User: The target is a bacterial GFA family protein.

Target sequence: MSETTPLKGSCHCGATTFEVTSPPKEVTRCNCTFCTKRGPLWAYYDPEQVKFTRREQVGTYDRNAPVAHHHCQTCGCGTWTDTPVWENNAPVPGKFKVGINSRLFDDFNLDAVRVVFLDGRNLW

Starting nanobody, numbered sequentially along its chain: QVQLVESGGGLVQAGGSLRLSCAASGSDLEYYTVGWYRQAPGKQRELVAAILFFGFINYADSVKGRFTLSRDNAKNTVYLQMNSLKPEDTAVYYCNVDDYRQYWGQGTQVTVSS

Structure prediction before any mutation:
């Protein structure tokens, strides 16, 4: 039986802390104008795979609807997103993917992980 | 590395239907944006429809309501159901995984007669 190894992460000041069930096999670089300016590398999870252990001073930027982009109001780190799941050309109420900014993982070699590109500028 | 195979093209009368398939090997399509593109003689290649990994689908205005894109993760395949076909839909159709590495196969010919 294989075991998943939980991976922890935090914003720089520690006001947001979280744990995911396993390291990402790949991270996503999106080229939309928001992600280009913010610079995240997204690791996507189902909500049950993410445990937030601390969430203080959370800001939310929602002008990139339908994606909610969160950040730490204390240190400015971009932290996570809530992205609706779509079926039949419509968002499914209550179903989301959680995008973790993988730059915030502790003890994770981001330079070794495969990067998948998303053409959000033209396709979203 | 992902390898894609397009199929399902053919000759059909205007008003008819075809279903194109894009089957992948080497990687799970679930983690990619997969798009259908087409190129008619003398024209530039254009987007027809793309499905993002979380299920959002972008359709070109010219095909909205007539074409339906779907994904079957168990078969690692993306389908383009084309209904109410028009002669202007005649083109070679290509599927592509949009990871900035534009990798195009030979495509599948769709010909719609009036």
């Amino acid at each position: 039986m294989s075991e998943t190894t939980p991976l922890k992460g935090s914003c720089h000041c520690g006001a947001t802390t979280f744990e995911v069930t396993s390291p990402p096999k790949e991270v996503t670089r999106c080229n939309c104008t928001f992600c280009t300016k913010r610079g995240p590398l997204w690791a996507y999870y189902d909500p049950e795979q993410v445990k937030f252990t601390r969430r203080e001073q959370v800001g939310t930027y929602d002008r990139n609807a339908p994606v909610a982009h969160h950040h730490c109001q204390t240190c400015g780190c971009g932290t996570w997103t809530d992205t609706p799941v779509w079926e039949n050309n419509a968002p499914v109420p209550g179903k989301f993917k959680v995008g973790i900014n993988s730059r915030l993982f502790d003890d994770f070699n981001l330079d070794a992980v495969r990067v998948v590109f998303l053409d959000g500028r033209n396709l979203w | 590395q992902v390898q894609l195979v397009e199929s399902g093209g053919g000759l059909v009368q205007a008003g008819g239907s075809l279903r194109l398939s894009c089957a992948a090997s080497g990687s799970d399509l679930e983690y990619y944006t997969v798009g259908w593109y087409r190129q008619a003689p003398g024209k530039q290649r254009e987007l027809v429809a793309a499905i993002l990994f979380f299920g959002f689908i972008n359709y070109a205005d010219s095909v909205k309501g007539r074409f339906t894109l779907s994904r079957d993760n168990a078969k690692n395949t993306v389908y383009l159901q084309m209904n109410s076909l028009k002669p202007e839909d005649t083109a070679v159709y290509y599927c592509n995984v949009d990871d900035y590495r534009q990798y195009w196969g030979q495509g599948t010919q769709v010909t719609v007669s009036s």

Reply: All structures and binding effects described here are computed predictions rather than measurements.

User: The first round is p.Leu52Gln in the binder's CDR2, where the leucine packs against target Leu118, Leu123 and Trp124. What happens?

Reply: It scores far below the parent sequence, which stays. No reliable binding pose emerges, probably because a polar amide suits this hydrophobic patch poorly.

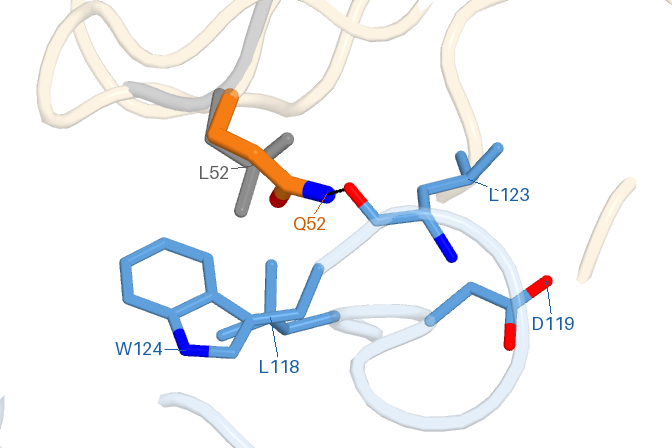
Binder change p.Leu52Gln beside target Leu118, Asp119, Leu123 and Trp124, with the old side chain gray, the new one orange and target residues blue. Each close-up shows one of several predicted models, with close polar atoms joined by dashes; only those that persist from model to model count as bonds in the text.

User: What about p.Tyr31Met in CDR1? The tyrosine rests against target Glu26.

Reply: The modelled interaction gets stronger, and this becomes the parent sequence. Met31 also rests on Glu26. A flexible side chain may fit more easily there, though the contacts alone don't explain the gain.

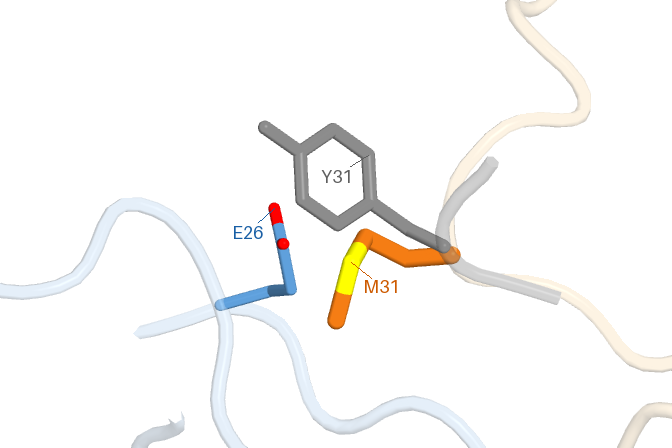
The change p.Tyr31Met near target Glu26.

User: Next is p.Tyr32Glu + p.Ala50Phe + p.Asp98Met. Binder Tyr32 hydrogen-bonds to target Arg114 and packs on Val116, Ala50 touches target Leu123, and CDR3's Asp98 lies near the like-charged target Asp119.

Reply: This scores far below the parent sequence and is dropped, with no dependable pose. Losing the tyrosine's contacts or crowding Leu123 could be responsible, but the three changes can't be separated.

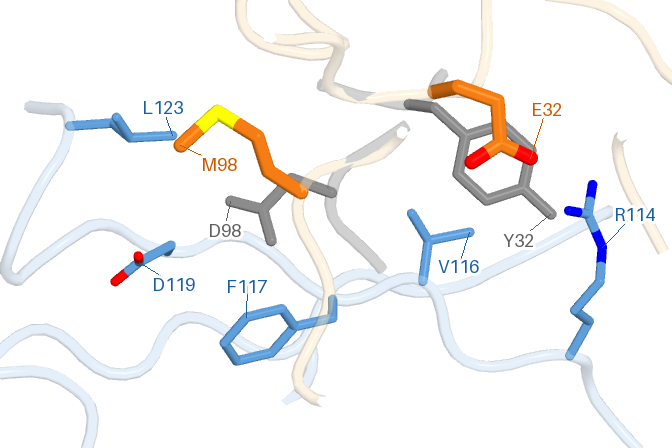
The changes p.Asp98Met and p.Tyr32Glu, overlaid on the earlier pose, with target Arg114, Val116, Phe117, Asp119 and Leu123.

User: Binder Asn58, in CDR2, packs against target Leu123 and hydrogen-bonds to its backbone. How does p.Asn58Val fare?

Reply: The modelled interaction weakens, so Asn58 stays. Valine still touches Leu123, but its side chain cannot hydrogen-bond. The pose shifts: binder Phe54 reaches target Pro66, while binder Ala50, Leu52 and Phe56 lose target Leu123, Leu118 and Trp124 respectively. The hydrogen bond probably helps position the loop.

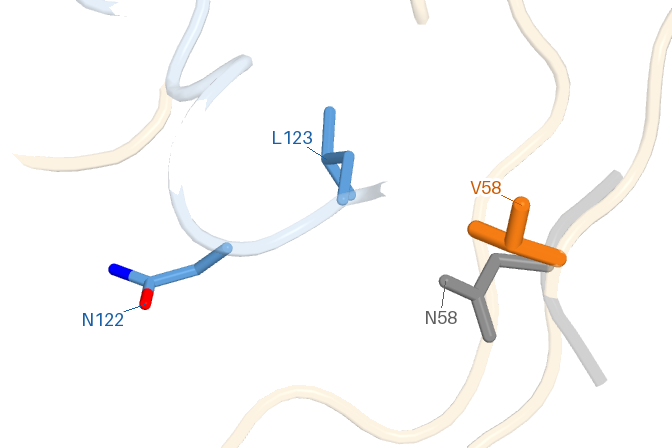
The change p.Asn58Val beside target Asn122 and Leu123.

User: And p.Met31Tyr + p.Phe54Tyr + p.Asp98Tyr? Met31 touches target Glu26, and Asp98 is near target Asp119. CDR2's Phe54 packs on target Thr83, Trp86 and Trp124, with a backbone-to-backbone hydrogen bond to Trp86.

Reply: The variant falls far below the parent sequence and is discarded. No pose is trustworthy. Restoring Tyr31 undoes an earlier gain, and a hydroxyl at 54 may suit the tryptophans poorly, but neither effect is isolated.

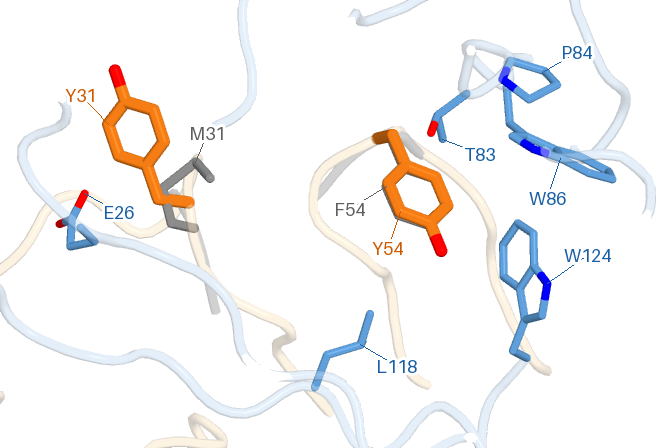
The changes p.Phe54Tyr and p.Met31Tyr with target Glu26, Thr83, Pro84, Trp86, Leu118 and Trp124.

User: Now p.Leu52Tyr + p.Asn58Phe + p.Asp98Met. On the target, Leu52 contacts Leu118 and Trp124, Asn58 bonds to Leu123's backbone, and Asp98 neighbors Asp119.

Reply: The parent sequence stays, as this scores far below it without a credible pose. Removing Asn58's hydrogen bond while adding two bulky rings may disrupt CDR2's fit.

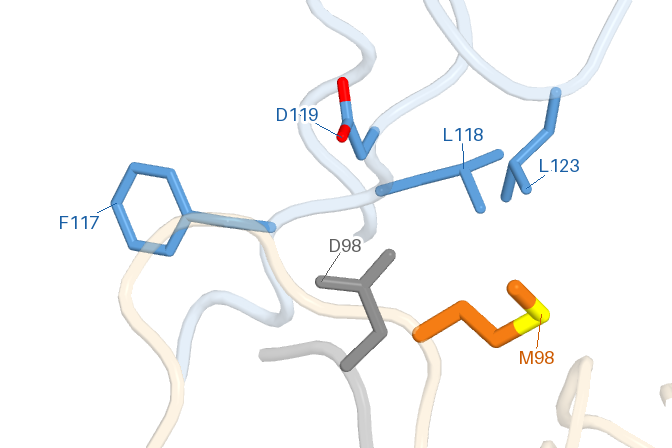
The change p.Asp98Met near target Phe117, Leu118, Asp119 and Leu123.

User: Does p.Leu52Gln behave differently with Met31 present? Here the leucine lies against target Leu118 and Trp124.

Reply: Again the modelled interaction gets much weaker, and Leu52 is retained. The complex remains uncertain, reinforcing the inference that this position needs a hydrophobic side chain.

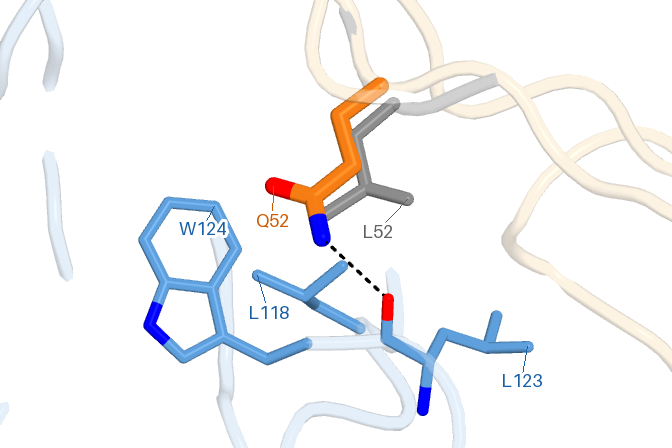
The change p.Leu52Gln with target Leu118, Leu123 and Trp124.

User: What does p.Ala50Gly + p.Tyr59Gly do in CDR2? Ala50 touches target Leu123, while Tyr59 has no consistent target contact.

Reply: It scores far below the parent sequence and is set aside, lacking a reliable pose. Two glycines remove packing and add flexibility, which might loosen the strands supporting the loop.

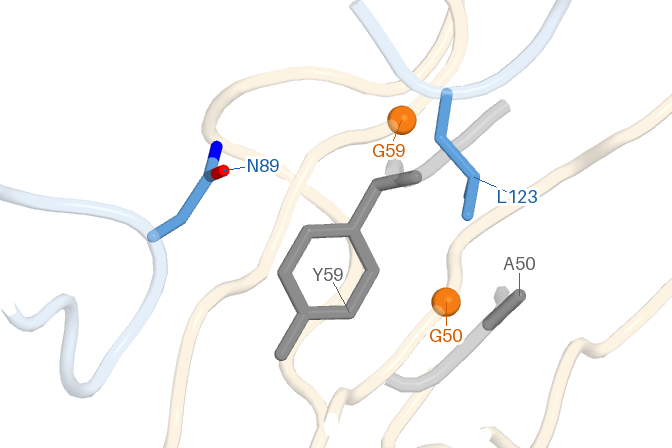
The changes p.Ala50Gly and p.Tyr59Gly near target Asn89 and Leu123.

User: Consider p.Met31Tyr + p.Phe53Pro + p.Phe56Tyr. Met31 meets target Glu26. In CDR2, Phe53 packs on target Tyr44, and Phe56 on target Trp86 and Trp124.

Reply: The score is about level, and the parent sequence stays. Tyr31 and Tyr56 keep those contacts, while Pro53 only grazes target Leu118. Binder Phe54 trades its packing on the tryptophans for target Tyr44 and Lys97, perhaps making up for the missing ring.

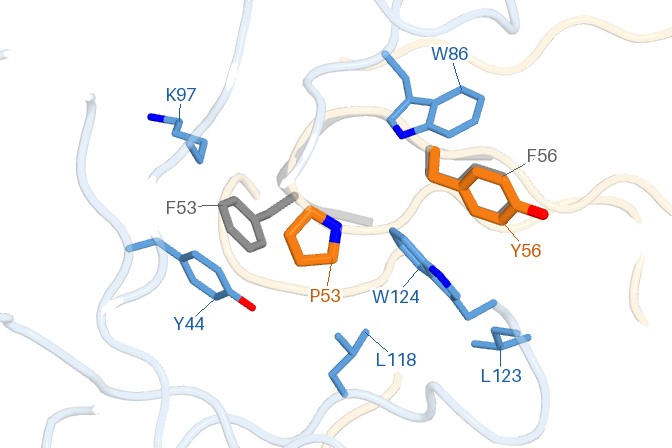
The changes p.Phe56Tyr and p.Phe53Pro with target Tyr44, Trp86, Lys97, Leu118, Leu123 and Trp124.

User: How about p.Met31Asn + p.Leu52Phe + p.Phe56Trp? Their current target partners are Glu26 for Met31, Leu118 and Trp124 for Leu52, and both tryptophans for Phe56.

Reply: The modelled interaction is essentially unchanged, and nothing is carried forward. In a shifted pose, Asn31 hydrogen-bonds to target Lys97, Phe52 packs on Leu123 and Trp124, and Trp56 keeps both tryptophans. Binder Tyr32 switches its hydrogen bond from target Arg114 to Glu26, and binder Glu30 nears the like-charged target Asp46. Gains and losses may cancel.

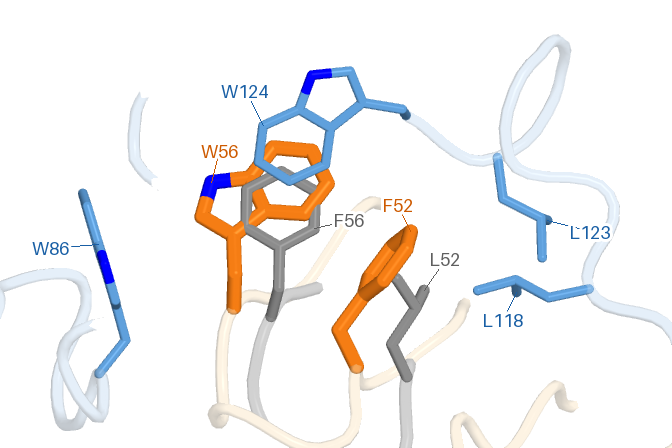
The changes p.Phe56Trp and p.Leu52Phe with target Trp86, Leu118, Leu123 and Trp124.

User: What if p.Ala50Gln replaces the methyl group that touches target Leu123?

Reply: That scores far below the parent sequence, so alanine remains. No convincing pose is found. Glutamine is probably too long or too polar for the space beside the leucine.

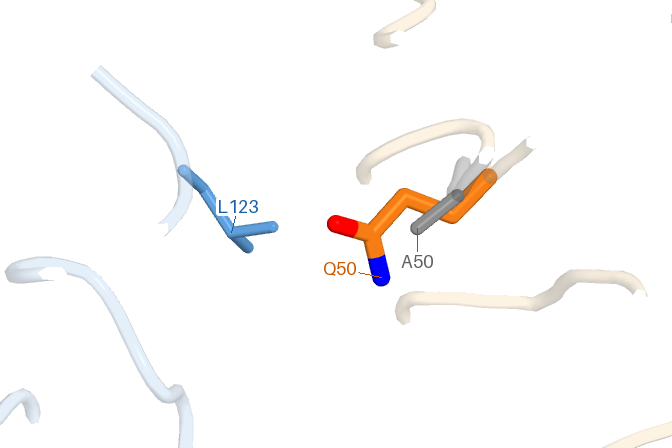
The change p.Ala50Gln beside target Leu123.

User: The next round is p.Val34Leu + p.Phe56Tyr. CDR1's Val34 makes no steady target contact, and Phe56 lies against target Trp86 and Trp124.

Reply: The modelled interaction becomes much stronger, making this the parent sequence. Tyr56 keeps both tryptophans, Leu34 still has no steady contact, and binder Met31 gains target Tyr44. Leucine may adjust CDR1 from within the fold, but neither change is tested alone, so the credit stays with the pair.

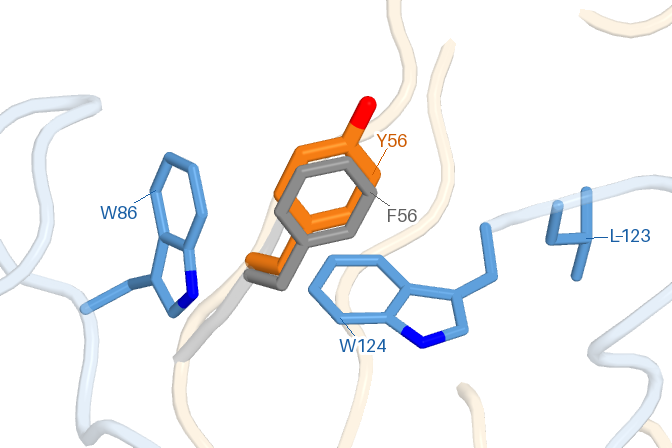
The change p.Phe56Tyr with target Trp86, Leu123 and Trp124.

User: Then p.Asp28Gly + p.Tyr32Ile + p.Asp98Ile? CDR1's Asp28 brushes target Arg114, Tyr32 bonds to Arg114 and packs on target Val116, and Asp98 touches target Phe117 near Asp119.

Reply: This lands far below the parent sequence and is dropped. Neither Gly28 nor Ile32 holds a steady target contact, and Ile98 packs on target Leu123 instead. Losing CDR1's hold on Arg114 and Val116 is a plausible cause.

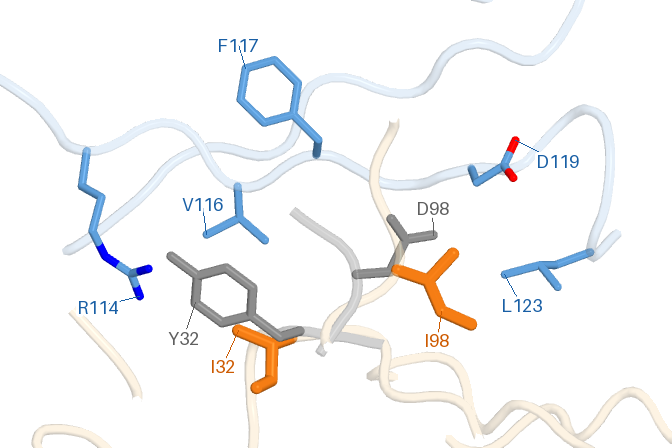
The changes p.Asp98Ile and p.Tyr32Ile with target Arg114, Val116, Phe117, Asp119 and Leu123.

User: What about p.Leu52Phe + p.Phe54Tyr + p.Asp98Tyr? On the target, Leu52 touches Leu118, Leu123 and Trp124; Phe54 touches Thr83, Trp86 and Trp124; and Asp98 touches Phe117 near Asp119.

Reply: The modelled interaction gets weaker, and the parent sequence stands. Phe52 and Tyr54 preserve the old contacts, including the backbone bond to Trp86, while Tyr98 packs on Phe117 and Asp119. These contacts don't explain the decline.

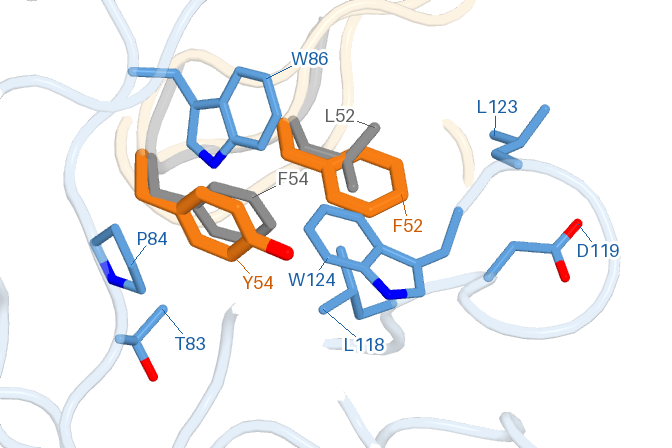
The changes p.Phe54Tyr and p.Leu52Phe with target Thr83, Pro84, Trp86, Leu118, Asp119, Leu123 and Trp124.

User: And p.Leu52Phe + p.Asp98Tyr + p.Gln102Asn? Leu52 and Asp98 start with those same contacts, and CDR3's Gln102 has no regular target partner.

Reply: It scores above the parent sequence and replaces it. Phe52 keeps leucine's three partners, Tyr98 covers target Phe117, Leu118 and Asp119, and Asn102 stays out of steady contact. Trading charge repulsion for ring packing probably helps. Comparison with the previous round casts suspicion on Tyr54, although position 102 also differs.

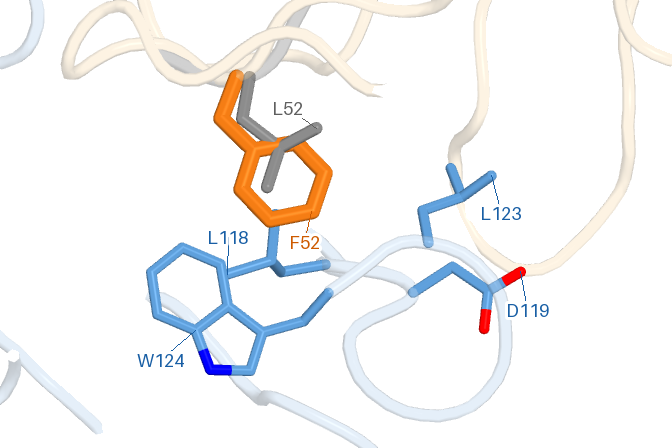
The change p.Leu52Phe with target Leu118, Asp119, Leu123 and Trp124.

User: Binder Tyr56 packs on target Trp86 and Trp124. What follows from p.Tyr56Ile?

Reply: A much weaker modelled interaction, so Tyr56 stays. Isoleucine still touches both tryptophans, but binder Met31 loses target Glu26 and Tyr44, and Phe54 loses its packing on Trp86. New contacts, from binder Thr33 to target Leu123 and Phe52 to target Asp119 and Gly120, don't compensate. A flat ring probably seats the loop better.

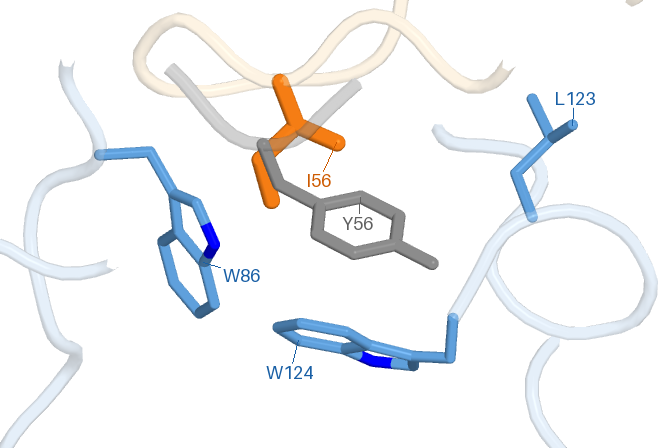
The change p.Tyr56Ile with target Trp86, Leu123 and Trp124.

User: How does p.Ala50Asp do, with the alanine still against target Leu123?

Reply: It scores far below the parent sequence and is not kept. The pose is unreliable, plausibly because burying a charge against leucine is costly.

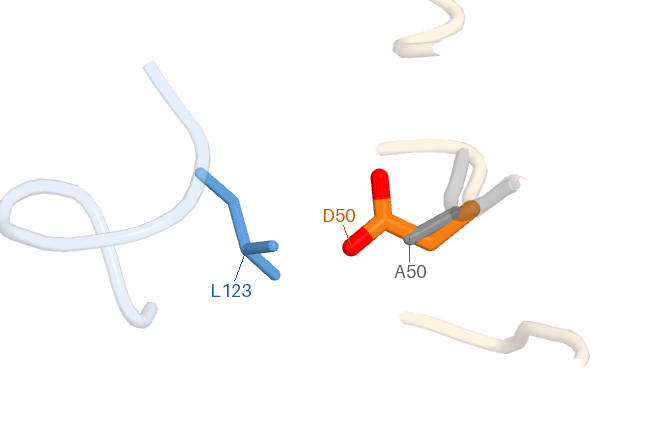
The change p.Ala50Asp, overlaid on the earlier pose, beside target Leu123.

User: And p.Tyr59Lys + p.Tyr98Leu? Tyr59 just grazes target Asn89, while Tyr98 packs on target Phe117, Leu118 and Asp119.

Reply: The modelled interaction gets far weaker, leaving the parent sequence in place. Lys59 has no steady contact, and Leu98 keeps only Leu118 while adding target Leu123. Binder Thr33 gains Leu118, and Met31 loses target Val116. Losing the ring against Phe117 may matter, though the lysine could contribute.

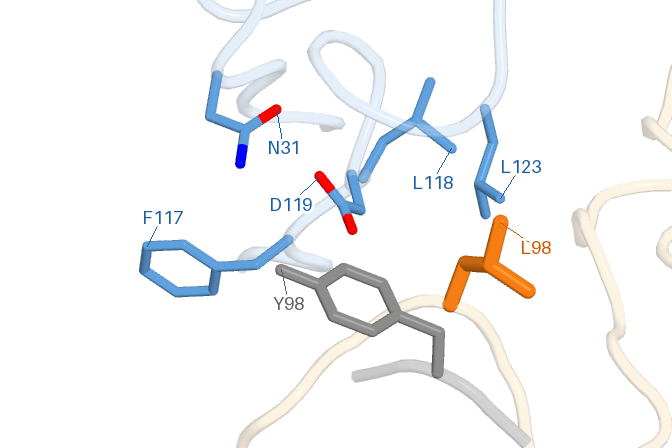
The change p.Tyr98Leu with target Asn31, Phe117, Leu118, Asp119 and Leu123.

User: Which design is best overall, and what does this target want?

Reply: The best carries p.Tyr31Met + p.Val34Leu + p.Leu52Phe + p.Phe56Tyr + p.Asp98Tyr + p.Gln102Asn. It scores far above the start, with a confidently predicted interface.

Final sequence: QVQLVESGGGLVQAGGSLRLSCAASGSDLEMYTLGWYRQAPGKQRELVAAIFFFGYINYADSVKGRFTLSRDNAKNTVYLQMNSLKPEDTAVYYCNVYDYRNYWGQGTQVTVSS

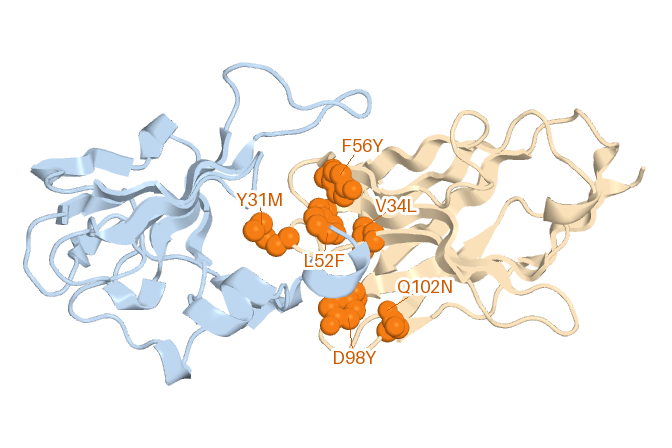
The whole final complex, with the target pale blue, the binder pale orange and side chains that differ from the start as orange spheres.

The predictions favor a largely hydrophobic CDR2 around target Leu118, Leu123, Trp124 and Trp86. That means leucine or phenylalanine at binder position 52, phenylalanine at 54 and an aromatic ring at 56. Target Leu123 is best met by a small Ala50, with framework Leu47 alongside and Asn58 bonding to its backbone.

In CDR1, they favor Met31 against target Glu26, Tyr44 and Val116, and Tyr32 bonded to target Arg114, with Leu34 supported only in combination with Tyr56. In CDR3, the favored design places Tyr98 across target residues 117 to 119, while binder Asp99 bonds to target Phe117's backbone and Tyr100 packs against that residue.

The predictions argue against glutamine at 52, larger polar or charged residues at 50, and losing the hydrogen bond at 58 or the ring at 56. More tentatively, since these changes only come in combinations, they disfavor replacing Tyr32 or Tyr59, adding a hydroxyl at 54, and putting an aliphatic side chain at 98.